Side-chain swaps in a minibinder against a clan AA aspartic protease

The target is a clan AA aspartic protease from Sphingobacteriaceae.

Target sequence: MEEFIIPLQLINLQGDGFHLLVEVFVYGQSFNLVLDTGASKTSLDKDTITLLLEGEDTIQHLPDQHAVGLGTTTMERYIAVLPEFKIGDLGITAYEVPVFDLSTIKYAYEQLNLPSVIGVLGGDILVEYQAVIDYKSLIMRLCK

Starting binder: DDDDDDDDDDYLFFAIILVLYRILYQLLRVILRNNDGDNEEAREILEKVEEEEDEEIEKFLSQ

Structure prediction before any mutation:
Amino acid sequence: MEEFIIPLQLINLQGDGFHLLVEVFVYGQSFNLVLDTGASKTSLDKDTITLLLEGEDTIQHLPDQHAVGLGTTTMERYIAVLPEFKIGDLGITAYEVPVFDLSTIKYAYEQLNLPSVIGVLGGDILVEYQAVIDYKSLIMRLCK
Amino acid sequence: DDDDDDDDDDYLFFAIILVLYRILYQLLRVILRNNDGDNEEAREILEKVEEEEDEEIEKFLSQ
């Protein structure tokens, strides 16, 4: 079993709590996700993934039973398949992940001069790779 | 078989969306606090998000 030690960045939201950011890689490009143990699944920004993948057949539209936006757009249900997704040196191939229009969250991070984010890292990754979150050292341990 | 797989998908997306709303609320509250509420774009997003969340919760509870 191989261990991966991932550095975390702690963001103080000035009385509204904290976020932890984790760096991930898609096609060799670096992005940040908000680490959230309350999220059952990872979710990513649709526009970012669409540009990286350059193909509609890697993003599937699910039947739209709940057309709800995050403040600016209708949130349709989409699933993307990432040929490559890395967290540190931990690599995942053919990674299936829901995508949403996260433009308002990205805008909000920008307004606060925080590192840009493209999504939320959730329980599908955290449970699968037996995550241990260490707030003292600000690292996350994953096992494959 | 009358499996309820469609209900599982609804719960998954509902749970994801609630996390996204919580994150956005946290950020918008900080933005508005930093500007004493003087950010029209952030206010408009917050009002729209509040309406959308109420609608989503209503839809989920009516299942």
């Amino acid at each position: 079993m191989e261990e991966f030690i991932i550095p975390l960045q702690l963001i103080n939201l000035q009385g509204d709590g904290f976020h932890l950011l984790v760096e991930v890689f898609v096609y060799g490009q670096s992005f940040n996700l908000v680490l959230d143990t309350g999220a059952s699944k990872t979710s990513l920004d649709k526009d970012t993934i669409t540009l990286l993948l350059e193909g509609e057949d890697t993003i599937q539209h699910l039947p739209d039973q709940h057309a709800v936006g995050l403040g600016t757009t209708t949130m349709e249900r989409y699933i993307a398949v990432l040929p490559e997704f890395k967290i540190g040196d931990l690599g995942i191939t053919a990674y299936e992940v829901p995508v949403f229009d996260l433009s308002t969250i990205k805008y909000a991070y920008e307004q606060l001069n925080l590192p840009s984010v493209i999504g939320v890292l959730g329980g599908d990754i955290l449970v699968e790779y037996q995550a241990v979150i260490d707030y003292k050292s600000l690292i996350m341990r994953l096992c494959k | 078989d009358d499996d309820d797989d469609d209900d599982d998908d609804d719960y998954l997306f509902f749970a994801i969306i609630l996390v996204l709303y919580r994150i956005l609320y946290q950020l918008l509250r900080v933005i508005l606090r930093n500007n004493d509420g003087d950010n029209e774009e952030a206010r408009e997003i917050l009002e729209k998000v509040e309406e959308e969340e109420d609608e989503e919760i209503e839809k989920f509870l009516s299942q």

All structures and outcomes here are computed predictions, not laboratory measurements.

The first variant makes the binder swaps L12V, F13W, L24A and I45L. On the target, Leu12 touches Lys41; Phe13 touches Leu62, Arg77 and Phe100; Leu24 touches Leu70, Thr104 and Ile105; and Ile45 touches Thr104 and Tyr107 (binder residue first in each case). The variant ranks better and becomes the incumbent. The tryptophan reaches target Ile79 and Pro98, while the alanine nearly loses contact. A larger ring plausibly covers these nonpolar strand residues better, though no swap is tested alone.

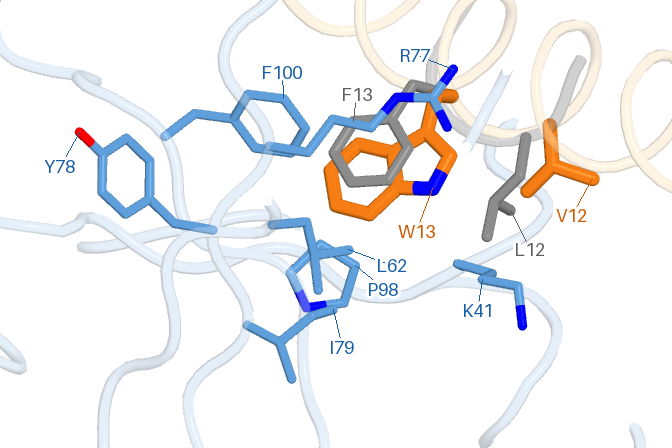
F13W and L12V appear with target Lys41, Ile79 and Phe100, old side chains gray, new ones orange and target residues blue. Dashes in these pictures mark polar contacts in a single prediction; some don't hold up in repeat predictions, and the text doesn't count them.

Next come D9E, R22F and L45F. Binder Asp9 grazes target Arg77, Arg22 forms a salt bridge with target Asp36, and Leu45 rests on target Tyr107. The modelled interaction gets weaker. Binder Phe45 adds target Thr104, but Phe22 finds no steady partner, so the lost charge pair is a likely cost.

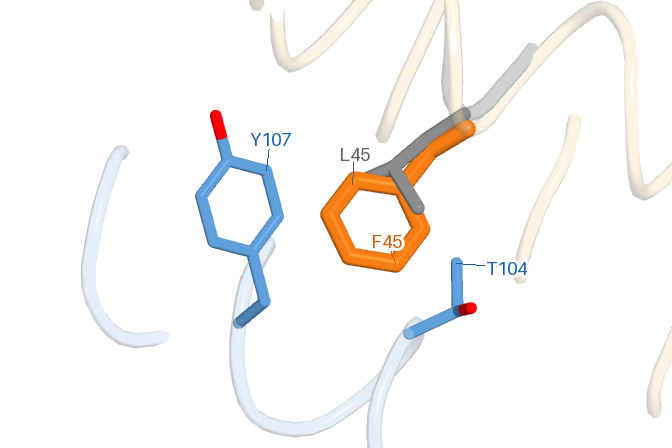
L45F is shown with target Thr104 and Tyr107.

D6H, L20R and E56W replace a free loop aspartate, a leucine against target Phe100 and Leu102, and a glutamate skimming target Met75. This variant underperforms in silico. The arginine keeps the leucine's partners and hydrogen-bonds to the backbone of target Asp101, and the tryptophan settles on Met75. Placing a charge among nonpolar groups may outweigh those gains.

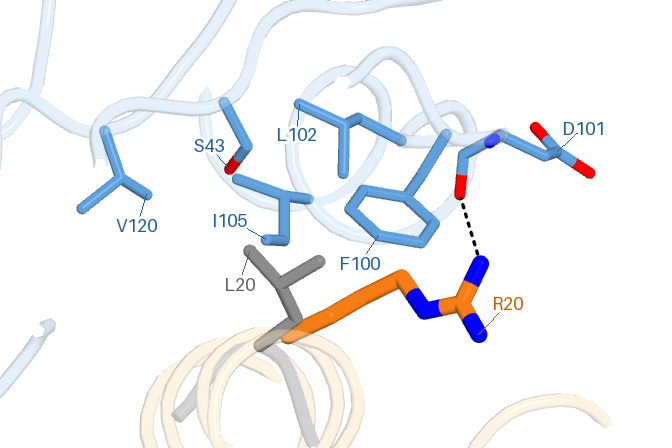
L20R is shown with target Phe100, Asp101 and Leu102.

D7R, L20I, A24E and E56D revisit that leucine and glutamate, along with an unengaged aspartate and the alanine near target Thr104 and Ile105. The ranking is about unchanged, and the incumbent stays. The isoleucine retains target Phe100 and Leu102, suggesting that another aliphatic residue can serve there, while binder Glu24 fills in against Thr104 and Ile105.

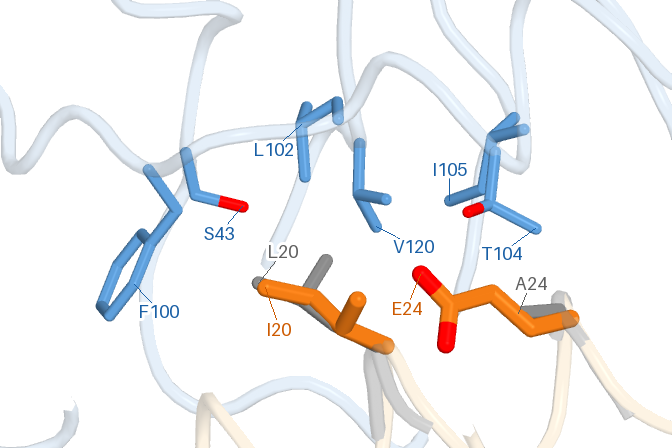
L20I and A24E appear with target Phe100, Leu102, Thr104 and Ile105.

I23T, L27M and Q63E alter an isoleucine on target Ile105 and Val120, a leucine among target Leu13, His19, Ile105, Ala108 and Tyr109, and the free terminal glutamine. The set is computed to be unfavorable. The threonine loses Val120 and the methionine loses Ile105, so thinner hydrophobic packing may be responsible.

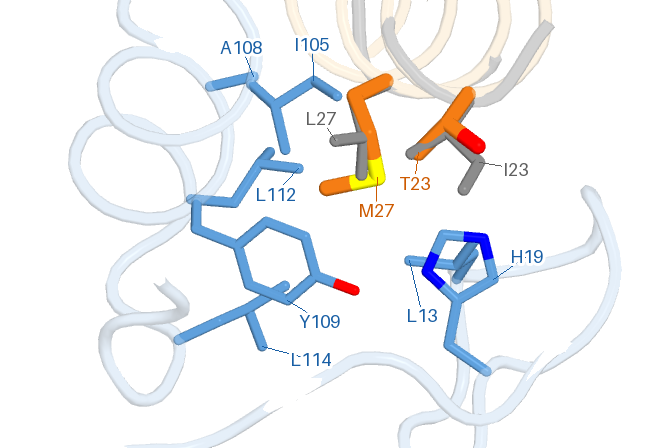
L27M and I23T appear with target His19, Ile105 and Tyr109.

V19F, L27I and E41L change the same leucine, a valine on target Ala39, and a glutamate hydrogen-bonded to target Tyr107. The variant ranks far worse. The phenylalanine spreads onto target Asp36, Gly38 and Val120, the isoleucine misses target Leu13 and Ile105, and the hydrogen bond disappears. Either those losses or a bulky ring covering the charged Asp36 could be costly.

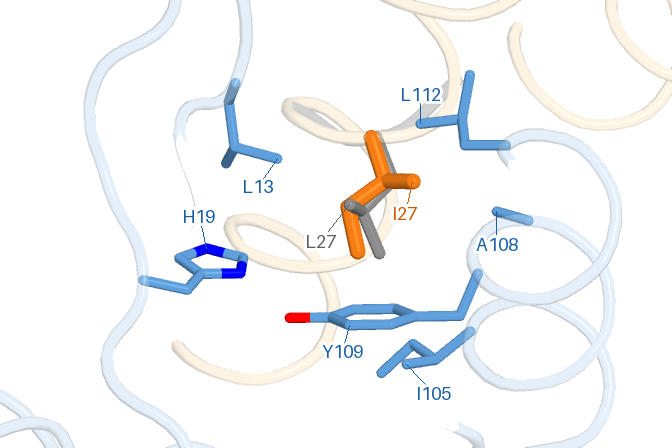
L27I is shown with target Leu13, His19 and Ile105.

With D6N, A24Y and E56L, little existing contact is involved: the aspartate has none, the alanine grazes target Thr104 and Ile105, and the glutamate grazes target Met75. The modelled interaction weakens. The tyrosine lies against target Thr104, Ile105 and Ala108, but binder Leu27 leaves target Leu13 and His19. The large ring may displace the neighboring helical turn.

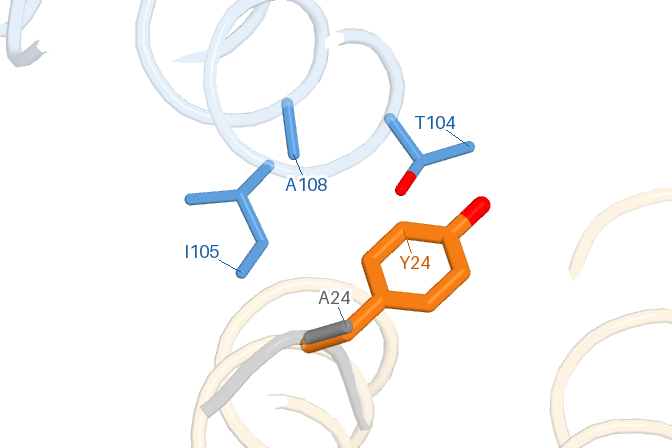
A24Y is shown with target Thr104, Ile105 and Ala108.

W13M, A24L, L27V and E56S replace the tryptophan on target Arg77, Ile79, Pro98 and Phe100, the binder's well-surrounded Leu27, and its lightly engaged Ala24 and Glu56. This combination underperforms by a wide margin in silico. The new leucine reaches target Leu70, but the methionine loses Ile79 and Pro98, and the valine gives up target Leu13, His19 and Ile105 for Leu112. Shrinking two well-packed side chains together probably hurts.

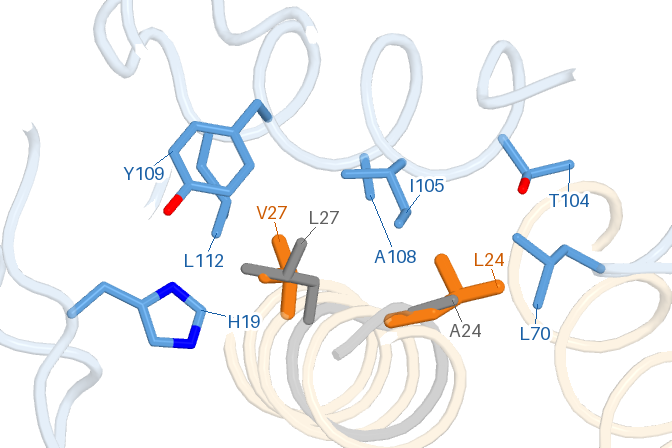
L27V and A24L appear with target Leu70, Ile105, Tyr109 and Leu112.

The next variant carries I23V, L27A, R29K and N39S. The old isoleucine and leucine share target Ile105, the arginine pairs with target Asp16, and the asparagine brushes target Tyr107 and Gln111. It ranks about level and is not kept. The alanine holds only target Tyr109, while the lysine preserves the salt bridge. Binder Val23 gains target His19, and binder Val19 and Leu20 gain target Val120, repacking that may compensate.

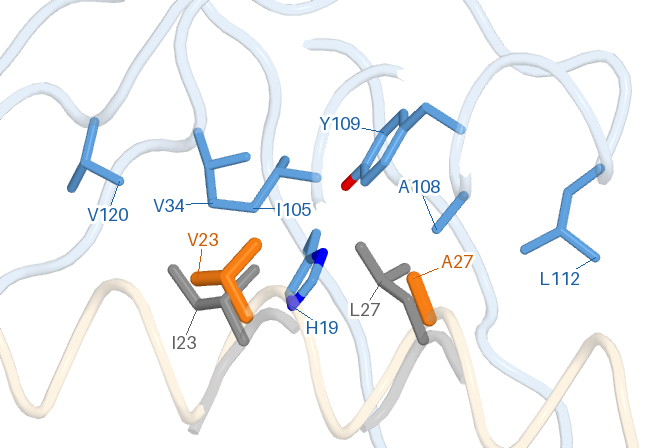
L27A and I23V appear with target His19, Tyr109 and Val120.

N34K, E55A and S62A change an asparagine at the edge of target Gln14 and Leu112, and two second-helix residues without steady partners. The modelled interaction gets stronger, making this the incumbent. The new side chains hardly touch the target, but binder Glu56 now meets target Thr74 and hydrogen-bonds to the backbone of target Met75, which binder Tyr21 also contacts. The benefit may be indirect, with the second helix settling against this loop.

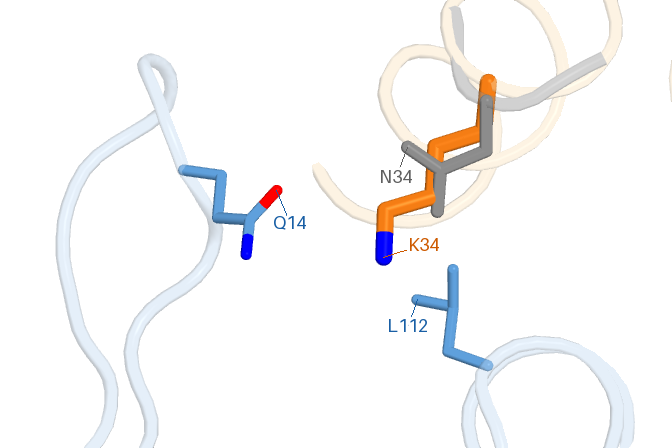
N34K is shown with target Gln14 and Leu112.

On that background, Y21D, A24M, L27A and E41D replace the tyrosine on target Met75, the alanine and leucine by target Ile105, and the glutamate on target Tyr107. The result is computed to be strongly unfavorable. The methionine engages target Thr104 and Ile105, but both aspartates largely disengage, binder Ala27 keeps only target Tyr109, and binder Glu56 loses its loop contacts. Since L27A was tolerated earlier, the accompanying losses probably matter.

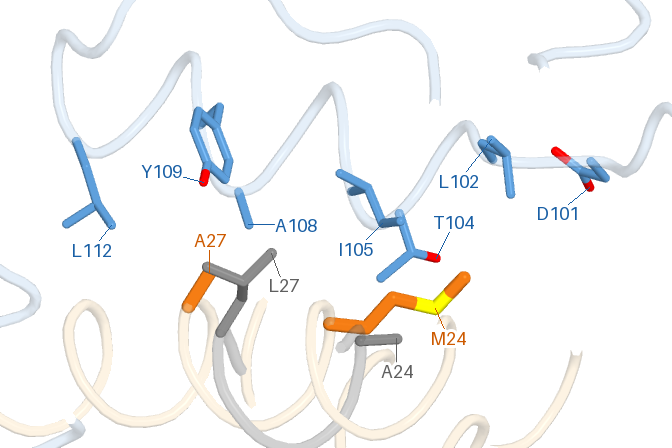
L27A and A24M appear with target Thr104, Ile105 and Tyr109.

R33K, E41K and E52M follow. The arginine pairs with target Asp16 and hydrogen-bonds to the target backbone at Leu13 and Gln14; the glutamates touch target Tyr107 and, faintly, Thr73. The ranking hardly moves, so the incumbent remains. Binder Lys33 keeps the salt bridge without the backbone bonds, a loss perhaps offset by the methionine lying against Thr73.

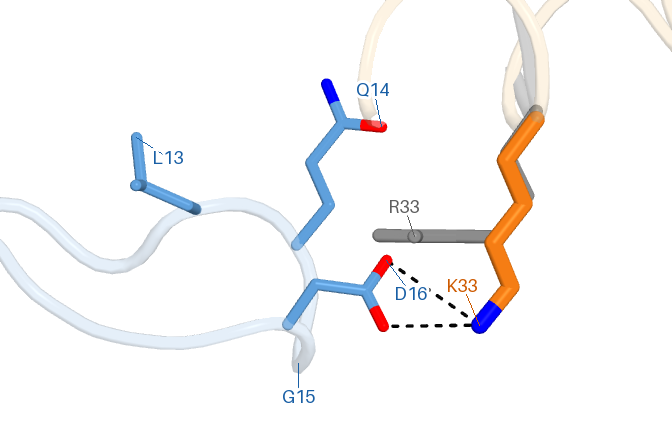
R33K is shown with target Leu13, Gln14 and Asp16.

I16T, A42K and A55V replace an isoleucine on target Lys41 and Phe100, an alanine near target Tyr107, and another near target Thr73 and Thr74. This variant ranks worse. The new lysine hydrogen-bonds to target Gln111 and the valine meets Thr74, but the threonine loses Lys41. A smaller, polar side chain may suit the Phe100 surface poorly.

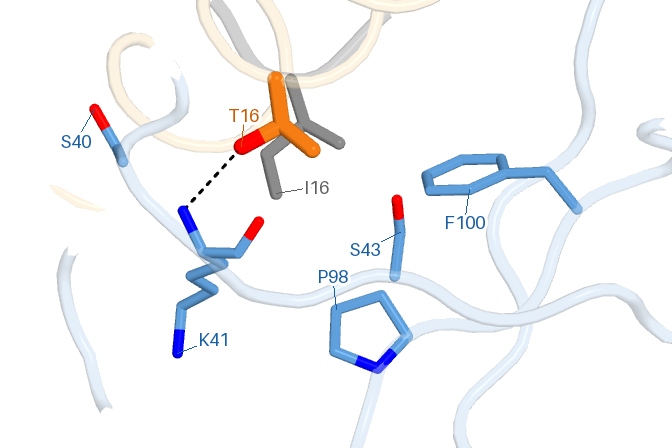
I16T is shown with target Lys41 and Phe100.

In A15Y, Q26I, V30N and N39I, the outgoing glutamine hydrogen-bonds to target His19 and the Asp16 backbone, the valine touches target Asp16 and Leu112, and the others make only glancing contact. The variant underperforms in silico. Binder Asn30 adds hydrogen bonds to target Asp16 and the Leu13 backbone, but these may not make up for binder Ile26, which cannot reproduce the glutamine's bonds.

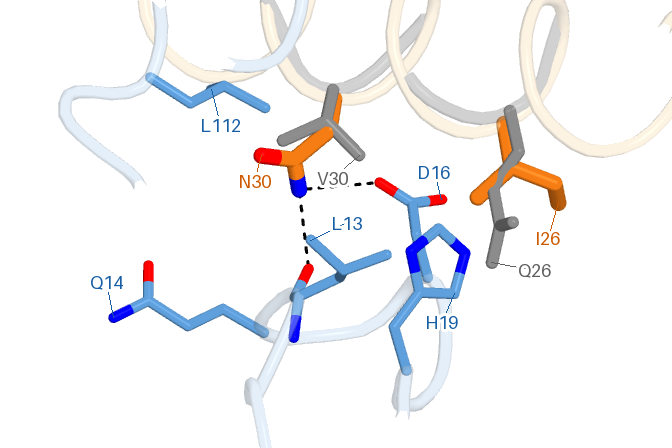
V30N and Q26I appear with target Leu13, Asp16 and His19.

N39V, A42P and Q63A alter two residues skimming target Tyr107 and the terminal glutamine, now on target His66. A weaker modelled interaction results. The proline touches Tyr107, while the valine and new alanine lack partners. Proline cannot donate a backbone hydrogen bond and may distort the second helix.

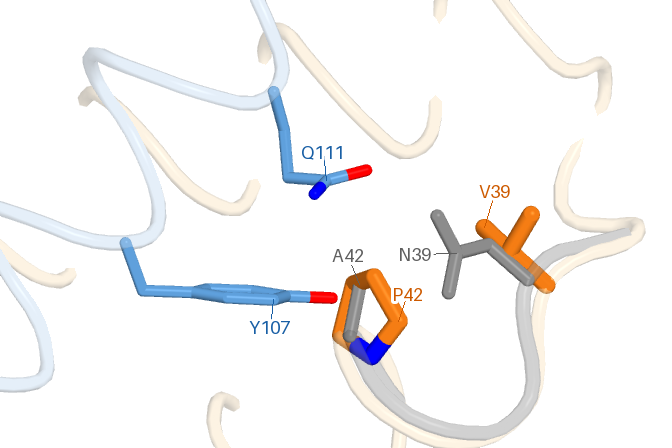
A42P and N39V appear with target Tyr107 and Gln111.

Q26F, L28Y and A42E enlarge the glutamine bonded to target Asp16 and His19, a leucine on target Thr104, and the alanine near target Tyr107. The ranking is much worse. The tyrosine hydrogen-bonds to the Thr104 backbone and the glutamate to Tyr107, while the phenylalanine keeps the glutamine's neighbors without its bonds. This again suggests that binder position 26 needs a polar group.

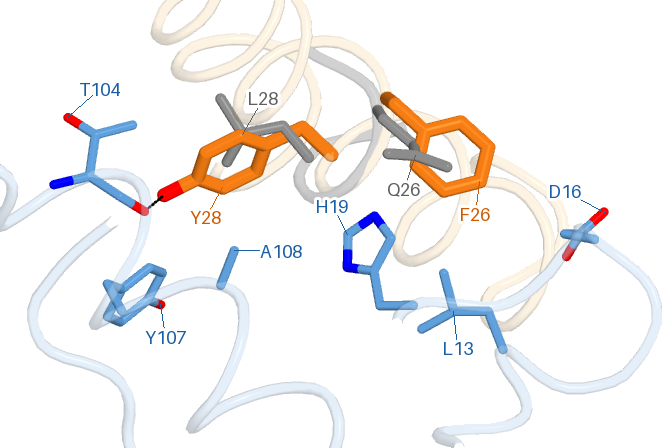
Q26F and L28Y appear with target Asp16, His19 and Thr104.

V30F, L45Q, E56D and E58R replace the valine on target Asp16 and Leu112, the leucine on target Tyr107, the glutamate on target Thr74 and Met75, and a free glutamate. Together they are computed to be unfavorable. The phenylalanine adds target Leu13 and Gln14 but may crowd binder Gln26, which loses packing against target Leu13 and His19. The shorter aspartate also drops the Met75 backbone bond.

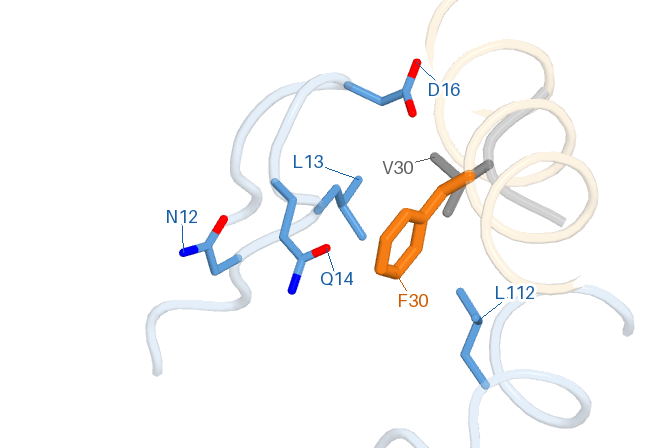
V30F is shown with target Leu13, Gln14 and Asp16.

I17R, L27F, A42T and K59F change an isoleucine on target Met75 and Phe100, the leucine beside target Ile105, the alanine near target Tyr107, and a lysine paired with target Asp64. The modelled interaction gets far weaker. The arginine bonds to the backbone of target Glu76, binder Phe27 trades Ile105 for target Leu112, and the Asp64 salt bridge vanishes. Charge beside Phe100 is again one plausible penalty.

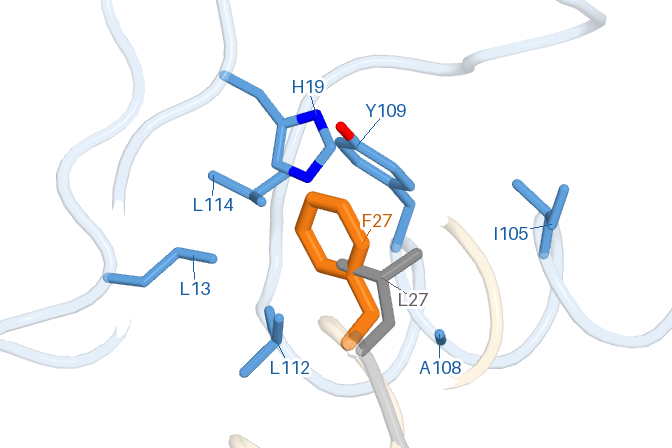
L27F is shown with target His19, Ile105 and Leu112.

I16G, A55P and E56F replace the isoleucine on target Lys41 and Phe100, the alanine near target Thr74, and the glutamate bonded to target Met75. The variant ranks far worse. Neither glycine nor proline holds any contact, and the phenylalanine moves to target His66. Besides losing contacts, the swaps put a poor helix former in each helix, which may loosen the fold.

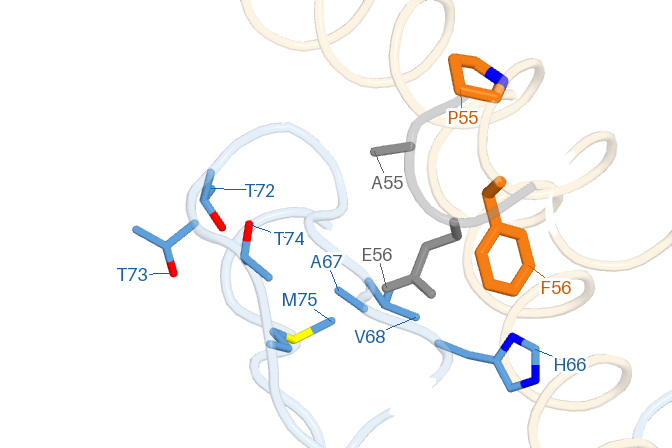
E56F and A55P appear with target His66, Thr74 and Met75.

The best design overall carries L12V, F13W, L24A, I45L, N34K, E55A and S62A. It outperforms the start in silico, with a confidently predicted interface.

Final binder: DDDDDDDDDDYVWFAIILVLYRIAYQLLRVILRKNDGDNEEARELLEKVEEEEDAEIEKFLAQ

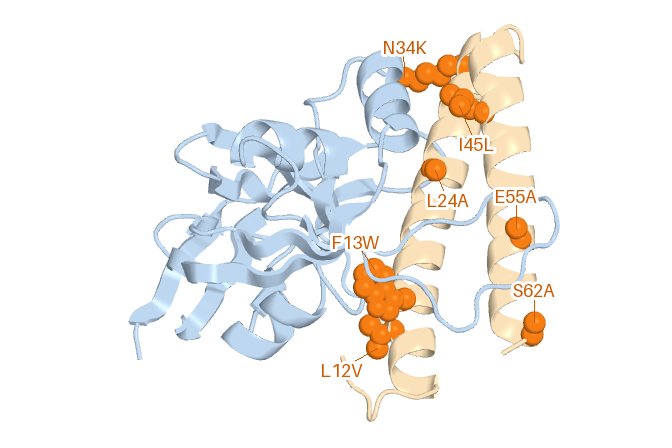
The final complex shows the target in pale blue and the binder in pale orange, with changed side chains as orange spheres.

The predictions favor a first helix with a long hydrophobic face. Binder Trp13 and the aliphatic Ile16, Ile17 and Leu20 surround target Phe100, while binder Ile23, Leu27 and Ile31 follow the target helix from Ile105 to Leu112. Alanine suffices at binder position 24, and no variant replacing Leu27 ranks better, although one with alanine holds level.

Around target Asp16 and His19, the favored binder residues are a hydrogen-bonding glutamine at 26, a compact valine at 30 and a positive charge at 33. Binder Tyr21 and Glu56 hold the target loop at Thr74 and Met75, and binder Glu41 and Leu45 rest on target Tyr107.

Because the swaps come in groups, these preferences are inferences. The predictions argue against arginine or small polar residues beside target Phe100, aromatic bulk at binder positions 19, 24, 26 and 30, and proline or glycine within the helices. They often disfavor a variant whose new contacts come at the expense of established ones.